How does a small protein hold on to a surface that changes character every few steps? The target, an Actinomycetes protein with a carboxymuconolactone decarboxylase-like domain, offers greasy leucines, small glycines, acidic side chains and arginines, all within one site of helices and loops. A binder needs oily surface for the first, and well-placed charge for the last two, where a charge that suits one neighbour may repel the next. No experiment stands behind what follows: structures and binding outcomes alike are computed.

Target sequence: MRSPEDVERGRARFAEIMSFPAPTSDVPFVRDGVVASVFGDLWTRDGLSDRDRRLISITCACQSAVPGAIEQHLRAALGSGDLSMAELQEFLLHFAYYAGWPRASQVHQILTALAAELGPETEAPA

The binder is a nanobody, a single antibody domain that reads its target mainly through three loops, CDR1, CDR2 and CDR3. Numbers simply count along each chain as shown.

Starting nanobody: QVQLQESGGGLVQAGGSLRLSCAASGNIPSLNFMGWYRQAPGKEREFVASISWGGRAFYADSVKGRFTISRDNAKNTVYLQMNSLKPEDTAVYYCAVLRVRESPSTSSADYWGQGTQVTVSS

Co-folded model of the target and the binder:
């Protein structure tokens, strides 16, 4: 069972990376795994930038073809400012060439929905 | 609808500090950044700083190291701590809610506050 300090470190990092509050479940998979270990230990390491780690996580989610995970990681990349929609469209094209077009089409549908959620830009008031 | 209420502007001597606050009411969409822009007389409005919901902060080069943006999600409030103020920082400061389309530092705002005057005397 991870210490409260490890869990709090993981919760802070989760919020920063995922752009929503970490789950508060006491289930070991969530508390000790996702929160404390993935976000508290892994995402606090040096060696790769947050941007690089995101691209790896997004690729794994896209390759596993899990729509919920794909949407969560793409949304987090946009919501953190680490990757733009233009950069994610470039990622999608790159992924299509290496992983195949049927699987990439699923990712494309998810990105299209996220782009629609952004809506058109509005200009500043005069 | 989102409404933004700025506070904390005023007159300060060069080298001094001010802290701006911006309280948001209403539902802010999950992909939005909150931030600050400023407009000096006769100049275009320029980006100052922005912050994601999770605390990722971005700054214009001209304020980097002197200004700090922070966010209290429980209060729906964003803060701009302005240190080592210079006369060049004199402007109306606008709070904004941004959708992230290209970059947090270049995105247009979806919502604007009314502005608060910051004046830095020499």
């Amino acid at each position: 069972m991870r210490s409260p300090e490890d869990v709090e470190r993981g919760r802070a990092r989760f919020a920063e990376i995922m752009s929503f509050p970490a789950p508060t479940s006491d289930v070991p998979f969530v508390r000790d795994g996702v929160v404390a270990s993935v976000f508290g230990d892994l995402w606090t390491r040096d060696g790769l930038s947050d941007r690089d780690r995101r691209l790896i996580s997004i690729t794994c989610a896209c390759q596993s073809a899990v729509p919920g995970a794909i949407e969560q990681h793409l949304r987090a990349a946009l919501g953190s400012g680490d990757l733009s929609m233009a950069e994610l469209q470039e990622f999608l094209l790159h992924f299509a060439y290496y992983a195949g077009w049927p699987r990439a089409s699923q990712v494309h549908q998810i990105l299209t929905a996220l782009a629609a959620e952004l809506g058109p830009e509005t200009e500043a008031p005069a | 609808q989102v409404q933004l209420q700025e506070s904390g502007g005023g007159l300060v001597q060069a080298g001094g500090s001010l802290r701006l606050s911006c309280a948001a009411s209403g539902n802010i969409p999950s992909l939005n950044f909150m931030g600050w822009y400023r407009q000096a007389p006769g100049k275009e409005r320029e980006f100052v700083a922005s912050i994601s919901w999770g605390g990722r902060a971005f700054y214009a080069d001209s304020v980097k190291g002197r200004f700090t943006i922070s966010r209290d999600n429980a209060k729906n409030t964003v803060y701009l701590q302005m240190n080592s103020l210079k006369p060049e920082d004199t402007a109306v400061y606008y709070c904004a809610v941004l959708r992230v389309r290209e970059s947090p530092s270049t995105s247009s705002a979806d919502y604007w506050g009314q502005g608060t005057q910051v004046t830095v005397s020499s």

Where does this first template touch? In its modelled pose, L31 and F33 of CDR1 lie against the target's L78, E117, L118 and the G79 to G81 stretch. In CDR2, W53 covers the target's A15, S19, F20 and P21, while R56 forms salt bridges with E16, D50 and D82, despite the nearby like charge of R54. CDR3 adds hydrogen bonds around L118 and T122, and framework residue W112 rests on A124 and P125.

## Variant 1: L31->I and G54->K

Take one mutation in CDR1 and one in CDR2: leucine to its branched cousin isoleucine, and glycine to long, positively charged lysine. Is this variant worse at binding than the template?

Result: Yes, it is predicted to be far worse, so the starting design remains the template.

Before the change, L31 packs against the target's L78, E117 and L118, and G54 only grazes A15 and E16. Afterwards the model finds no pose it trusts, so there are no new contacts to read. One possible reason is size: lysine needs space that glycine leaves free. The two mutations came together, though, and neither can be blamed alone.

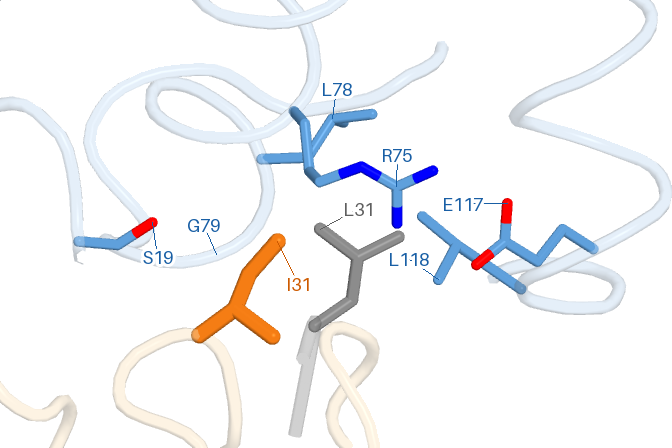
Close-up of L31->I, with the old side chain gray, the new one orange and the target's residues blue, including L78, E117 and L118. Throughout, dashed lines are the polar contacts of just the one model drawn; the description keeps to bonds found in a majority of the models.

## Variant 2: R56->G

Now a single mutation in CDR2: arginine becomes glycine, which has no side chain at all. Would you keep this variant or drop it?

Result: Drop it; predicted binding suffers badly, and the template does not change.

What is given up? R56 packs on the target's E16 and pairs its positive charge with three acids, E16, D50 and D82. Glycine can do none of this, and the prediction no longer yields a dependable complex. The likely reason is the lost charge, left unanswered in an acidic pocket.

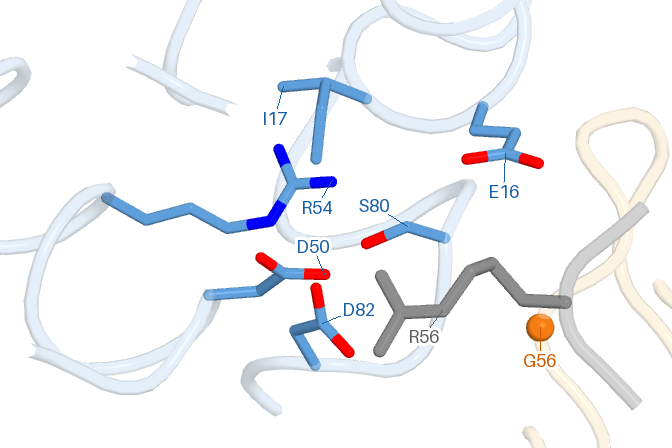
Close-up of R56->G, with the target's E16, D50, R54 and D82 among the residues drawn.

## Variant 3: L98->R

Move to CDR3, where a greasy leucine gives way to a long, positively charged arginine. Say whether L98->R hurts or helps the binder's binding to the target.

Result: It helps, according to the prediction, and this variant becomes the template.

Do the contacts say why? Not really. Neither L98 nor R98 holds a steady contact with the target here. Elsewhere, V100 gains packing on the target's L78, while L31 loses L78 and E117, R56 loses its salt bridge with E16, and E102 comes near the like-charged E121. On paper that looks more like loss than gain, so the improvement stays unexplained.

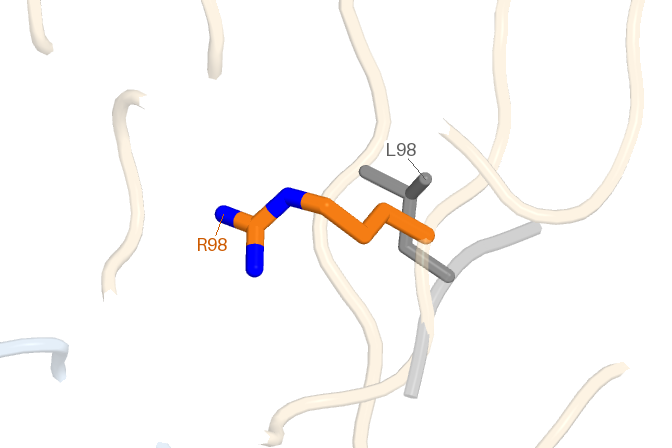
Close-up of L98->R, with no target residue near enough to be drawn.

## Variant 4: V100->W and D110->N

Two mutations in CDR3: valine grows into the large aromatic tryptophan, and aspartate swaps its negative charge for asparagine's neutral amide. Would this variant strengthen how the binder grips the target?

Result: No, the grip is predicted to weaken, and the R98 design stays as the template.

V100 packs on the target's L78 and G79; W100 keeps L78 but trades G79 for L118. D110 hardly meets T122, whereas N110 hydrogen-bonds to the backbone of L118. The whole pose shifts: F33 gains G79 and R45 gains A124, but R99 loses its bond to the backbone of P120, R101 its backbone pairing with M85, and P104 its packing on G81. Perhaps the bulk of tryptophan is poorly accommodated, but the paired mutation keeps that open.

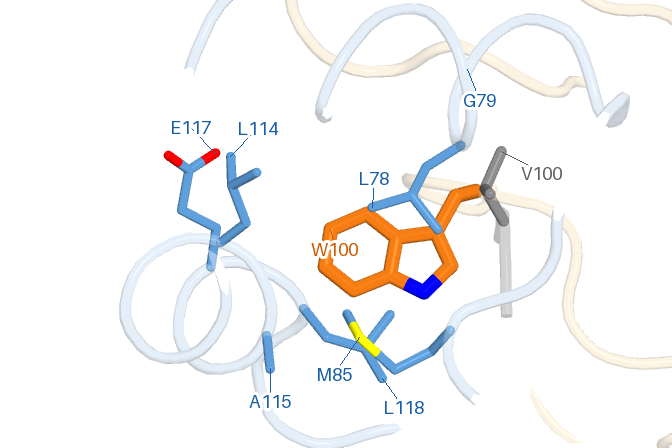
Close-up of V100->W beside the target's L78, G79, L114 and L118.

## Variant 5: S107->T and D110->N

The same D110->N mutation returns, this time with a different CDR3 partner: serine becomes threonine, a similar polar residue with one extra methyl group. Would these two make the binder better?

Result: Probably, yes; predicted binding is far better, and this variant becomes the template.

S107 has no steady contact, but T107 hydrogen-bonds to the target's E123. N110 replaces D110's faint touch on T122 with hydrogen bonds to the backbone of L118 and P120. The pose shifts again, bringing F33 onto L78 and G79 and R45 onto A124, and E102 is no longer close to E121. R99 and R101 lose the same bonds as in the previous variant. The new polar contacts plausibly help, but the two mutations are not separated. Since D110->N also appeared in a weaker variant, its partner clearly matters.

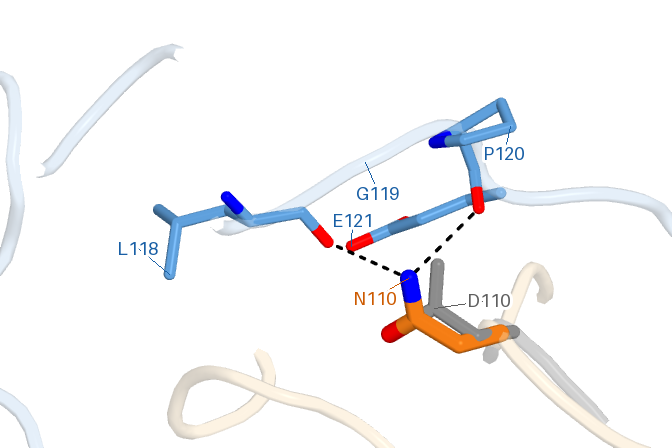
Close-up of D110->N, the old binder laid onto the new pose, with the target's L118, G119, P120 and E121.

## Variant 6: S52->D and R56->K

Both mutations fall in CDR2: small, neutral serine becomes negative aspartate, and arginine becomes lysine, which is also positive. Is this variant worse at binding than the template?

Result: Yes, far worse by prediction; the template is kept.

S52 merely brushes the target's G79. R56 is much busier: it packs on E16, D50 and S80, forms salt bridges with E16, D50 and D82, and hydrogen-bonds to the backbone of S80, all while sitting near the positive R13 and R54. With both mutations in place, the modelled complex loses its credibility. Lysine keeps the charge but has fewer hydrogen-bonding groups, which may matter; the added aspartate may matter too. This pair cannot say which.

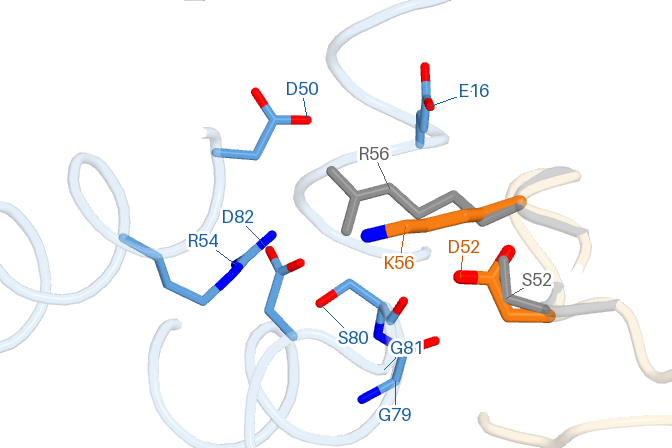
Close-up of R56->K and S52->D, laid onto the earlier design's pose, with the target's E16, D50, G79, S80 and D82.

## Variant 7: L31->G and S52->D

Here S52->D is joined by a CDR1 mutation that strips leucine down to glycine. Would you keep this variant or drop it?

Result: Drop it; binding is predicted to suffer severely, and the template holds.

In the template L31 makes only light contact with the target's R75, G79, L114 and L118, and S52 only with G79. Such slight contacts do not account for so large a fall, and the variant has no reliable pose to examine. Removing an oily side chain and adding a negative charge are both plausible causes, but they remain tangled.

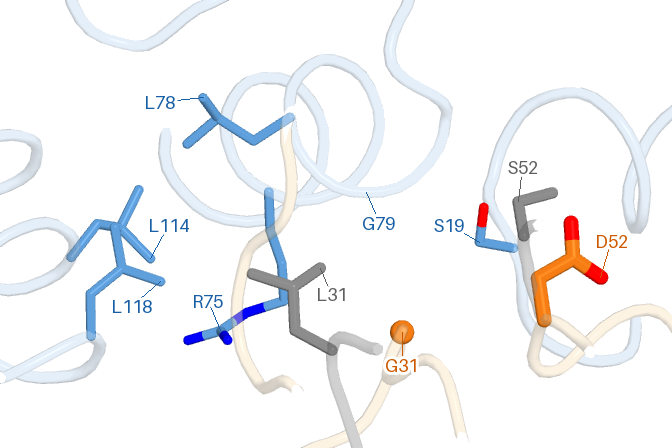
Close-up of L31->G and S52->D near the target's R75, L78, G79, L114 and L118.

## Variant 8: W53->S

A single CDR2 mutation: broad, aromatic tryptophan becomes small, polar serine. Say whether W53->S hurts or helps the binder's binding to the target.

Result: It hurts, and by a large margin in the prediction. The template stands.

W53 covers the target's A15, S19, F20 and P21; S53 is left with a slight touch on S19. The pose shifts, and F33 lets go of L78 and G79 while R45 lets go of A124. There are gains as well, including V100 on G79 and backbone pairings from G54 to E16 and from R101 to M85. They do not make up the difference, probably because serine is too small to replace tryptophan's greasy surface.

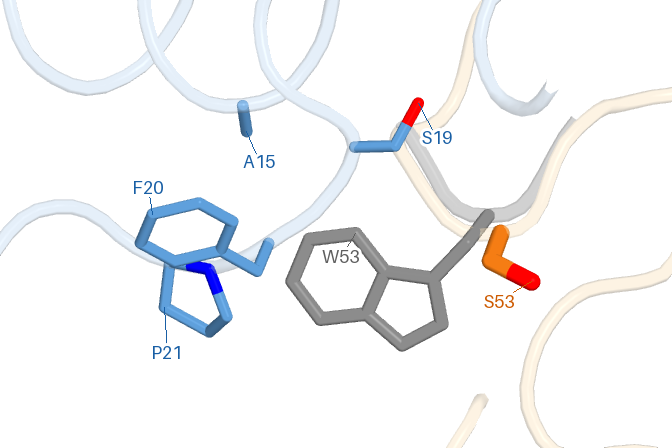
Close-up of W53->S at the target's A15, S19, F20 and P21.

## Variant 9: R56->Q and S108->T

One mutation in CDR2 turns arginine into glutamine, still polar but uncharged; one in CDR3 turns serine into threonine. Would this variant strengthen how the binder grips the target?

Result: No, the predicted grip is far weaker, so nothing is carried forward.

R56 brings its salt bridges to the target's E16, D50 and D82, and S108 brings a hydrogen bond to E121 with packing on E121 and T122. The variant gives no pose firm enough to show what replaces them. Glutamine cannot form those salt bridges, a likely part of the damage, though the share due to S108->T is unknown.

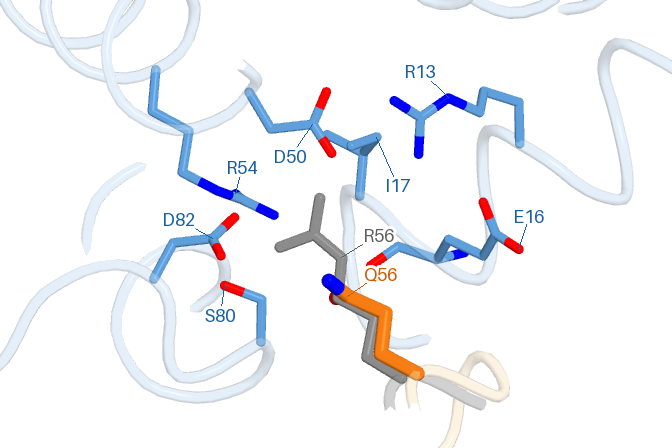
Close-up of R56->Q with the target's R13, E16, D50, R54, S80 and D82.

## Variant 10: R56->A

The same CDR2 position again, now alone, with arginine cut back to alanine's single methyl group. Would this mutation make the binder better?

Result: Probably not; it looks far worse in the prediction, and the template remains.

Alanine has neither the charge to pair with the target's E16, D50 and D82 nor the reach to bond with the backbone of S80. The model cannot place this variant with confidence. As no other mutation is present, the loss belongs to R56->A, and missing charge is again the natural inference.

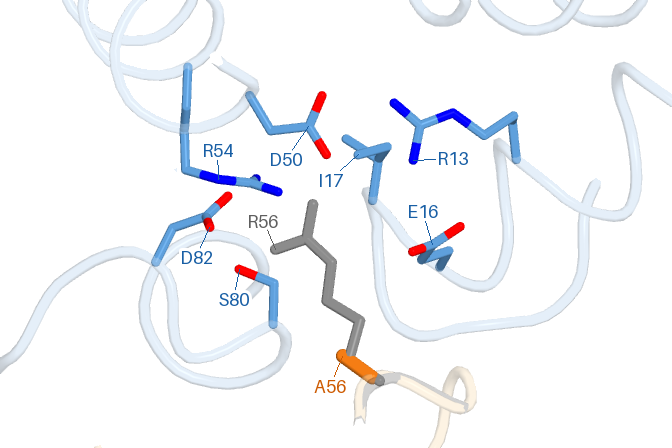
Close-up of R56->A, laid onto the earlier design's pose, with the target's E16, D50, R54, S80 and D82.

## Variant 11: G54->L and A109->V

In CDR2, glycine becomes bulky, oily leucine; in CDR3, alanine becomes the slightly larger valine. Is this variant worse at binding than the template?

Result: Yes, it is predicted to be far worse, and the template is unchanged.

G54 sits lightly by the target's A15 and E16, while A109 pairs backbone to backbone with T122. Neither contact can be followed into the variant, whose pose is too uncertain. Extra bulk at either position could be unwelcome, but the pair does not show where the trouble starts.

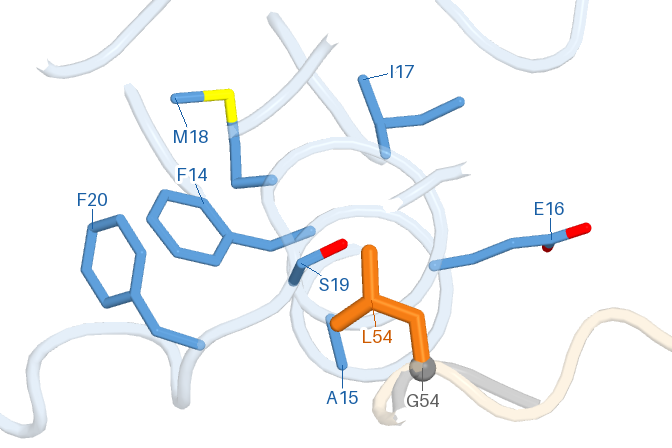
Close-up of G54->L, laid onto the earlier design's pose, with the target's A15, E16, S19 and F20.

## Variant 12: G54->Y

Glycine 54 in CDR2 changes by itself, to the large aromatic tyrosine. Would you keep this variant or drop it?

Result: Drop it; predicted binding falls sharply, and the template stays in place.

Could a tyrosine add grip beside the target's A15 and E16, where G54 makes only slight contact? The model offers no trustworthy pose in which it does. With one mutation there is no partner to share the blame. The simplest inference is that the space here is too tight for a large side chain.

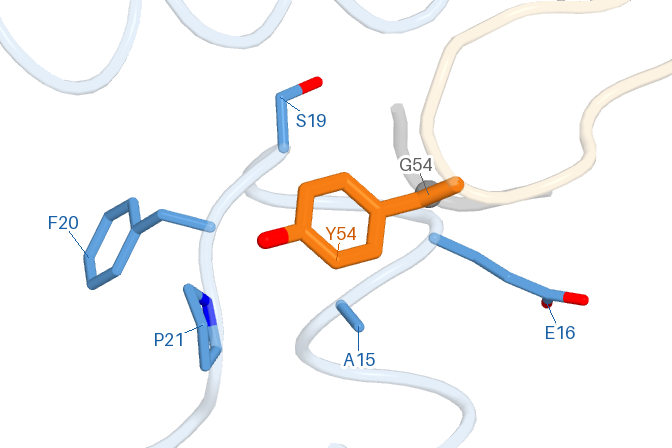
Close-up of G54->Y near the target's A15, E16, S19, F20 and P21.

## Variant 13: L31->Y

Back in CDR1, leucine becomes tyrosine, which is larger, aromatic and carries a hydroxyl. Say whether L31->Y hurts or helps the binder's binding to the target.

Result: It hurts, with a large predicted loss. The template is retained.

This time there are contacts to compare. L31 lightly touches the target's R75, G79, L114 and L118; Y31 instead packs on S19, F20 and P21. F58 gains G81, but F33 loses L78. Counting contacts would not foretell so steep a drop. Perhaps tyrosine's size draws it away from the leucine's place, at a cost the contacts only partly reveal.

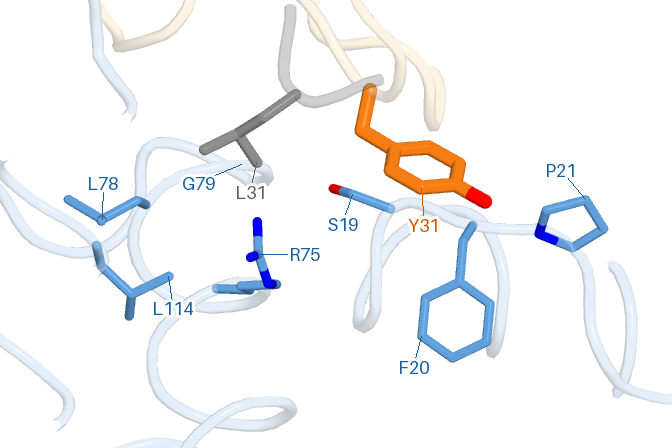
Close-up of L31->Y with the target's S19, F20, P21, R75, G79 and L114.

## Variant 14: R98->L and N110->D

Two CDR3 positions return to their starting residues, while T107 stays. Would this variant strengthen how the binder grips the target?

Result: No, the grip is predicted to be far weaker; the template keeps both R98 and N110.

In the template, R98 forms a salt bridge with the target's E121, and N110 hydrogen-bonds to the backbone of L118 and P120. L98 has no steady contact, and D110 only skims T122. R99 also loses its salt bridge with E117, F33 loses L78 and R56 loses S80, while L31 gains E117 and L118. The lost charge pairing and hydrogen bonds probably contribute. T107 alone evidently does not sustain the template's predicted binding, but the shares of R98 and N110 stay unresolved.

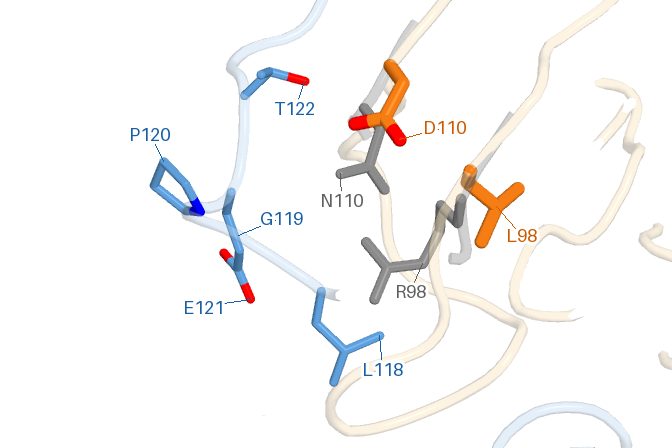
Close-up of N110->D and R98->L with the target's L118, P120, E121 and T122.

## Variant 15: L31->T and F33->I

Both mutations are in CDR1: leucine becomes smaller, polar threonine, and aromatic phenylalanine becomes isoleucine, oily but without a ring. Would this variant make the binder better?

Result: Probably not; it looks far worse by prediction, and the template is not replaced.

F33 packs on the target's L78, G79, S80 and G81, with L31 touching lightly nearby. No convincing pose emerges for the variant. Losing the flat aromatic ring over small residues is a reasonable suspect, but L31->T changes the same neighbourhood, so the cause is shared.

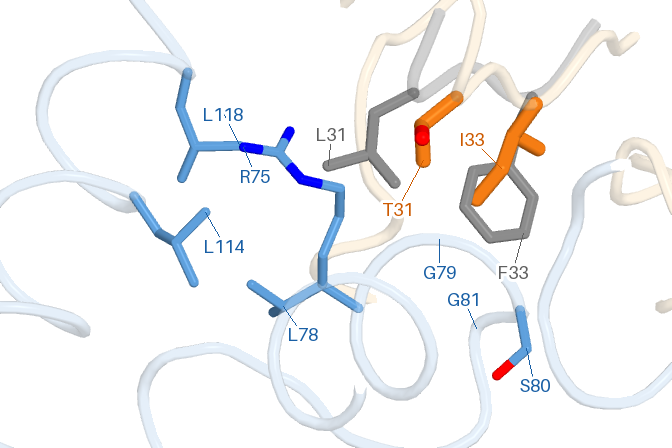
Close-up of F33->I and L31->T with the target's L78, G79, S80, G81 and L118.

## What this target wants from a binder

The best design overall is the template set by S107->T and D110->N on top of L98->R. It is predicted to bind far better than the starting nanobody, through a confidently modelled interface.

Final nanobody: QVQLQESGGGLVQAGGSLRLSCAASGNIPSLNFMGWYRQAPGKEREFVASISWGGRAFYADSVKGRFTISRDNAKNTVYLQMNSLKPEDTAVYYCAVRRVRESPSTTSANYWGQGTQVTVSS

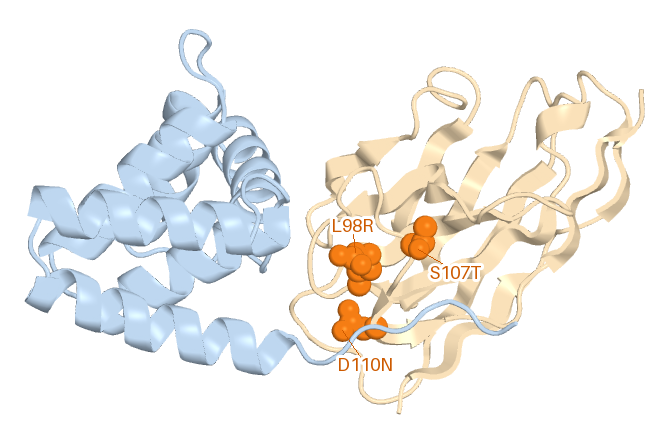
The whole final complex, target pale blue and binder pale orange, with the side chains that differ from the start as orange spheres.

Which positions carry the interface? The predictions most clearly favor arginine at binder position 56, facing the target's E16, D50 and D82. Glycine and alanine each fail there alone; lysine and glutamine fail too, but in company. Keep the positive charge, and do not assume lysine will serve.

Beside it, position 53 favors a broad aromatic such as tryptophan over the target's A15, S19, F20 and P21; serine is too little. Position 54 favors glycine: tyrosine fails alone, and lysine and leucine fail within pairs, so avoid bulk.

In CDR1, keep L31. Tyrosine fails alone, while isoleucine, glycine and threonine fail only alongside other mutations. F33 suits the target's L78 to G81 stretch, though its one replacement was never isolated.

In CDR3, the predictions favor arginine at 98, near the target's E121, and the polar pair T107 and N110, reaching E123 and the backbone of L118 and P120. R98 helped alone before that salt bridge appeared; the other two were never tested singly. Be wary of tryptophan at 100 and aspartate at 52, but treat both as suspects, since each was tried only in combination.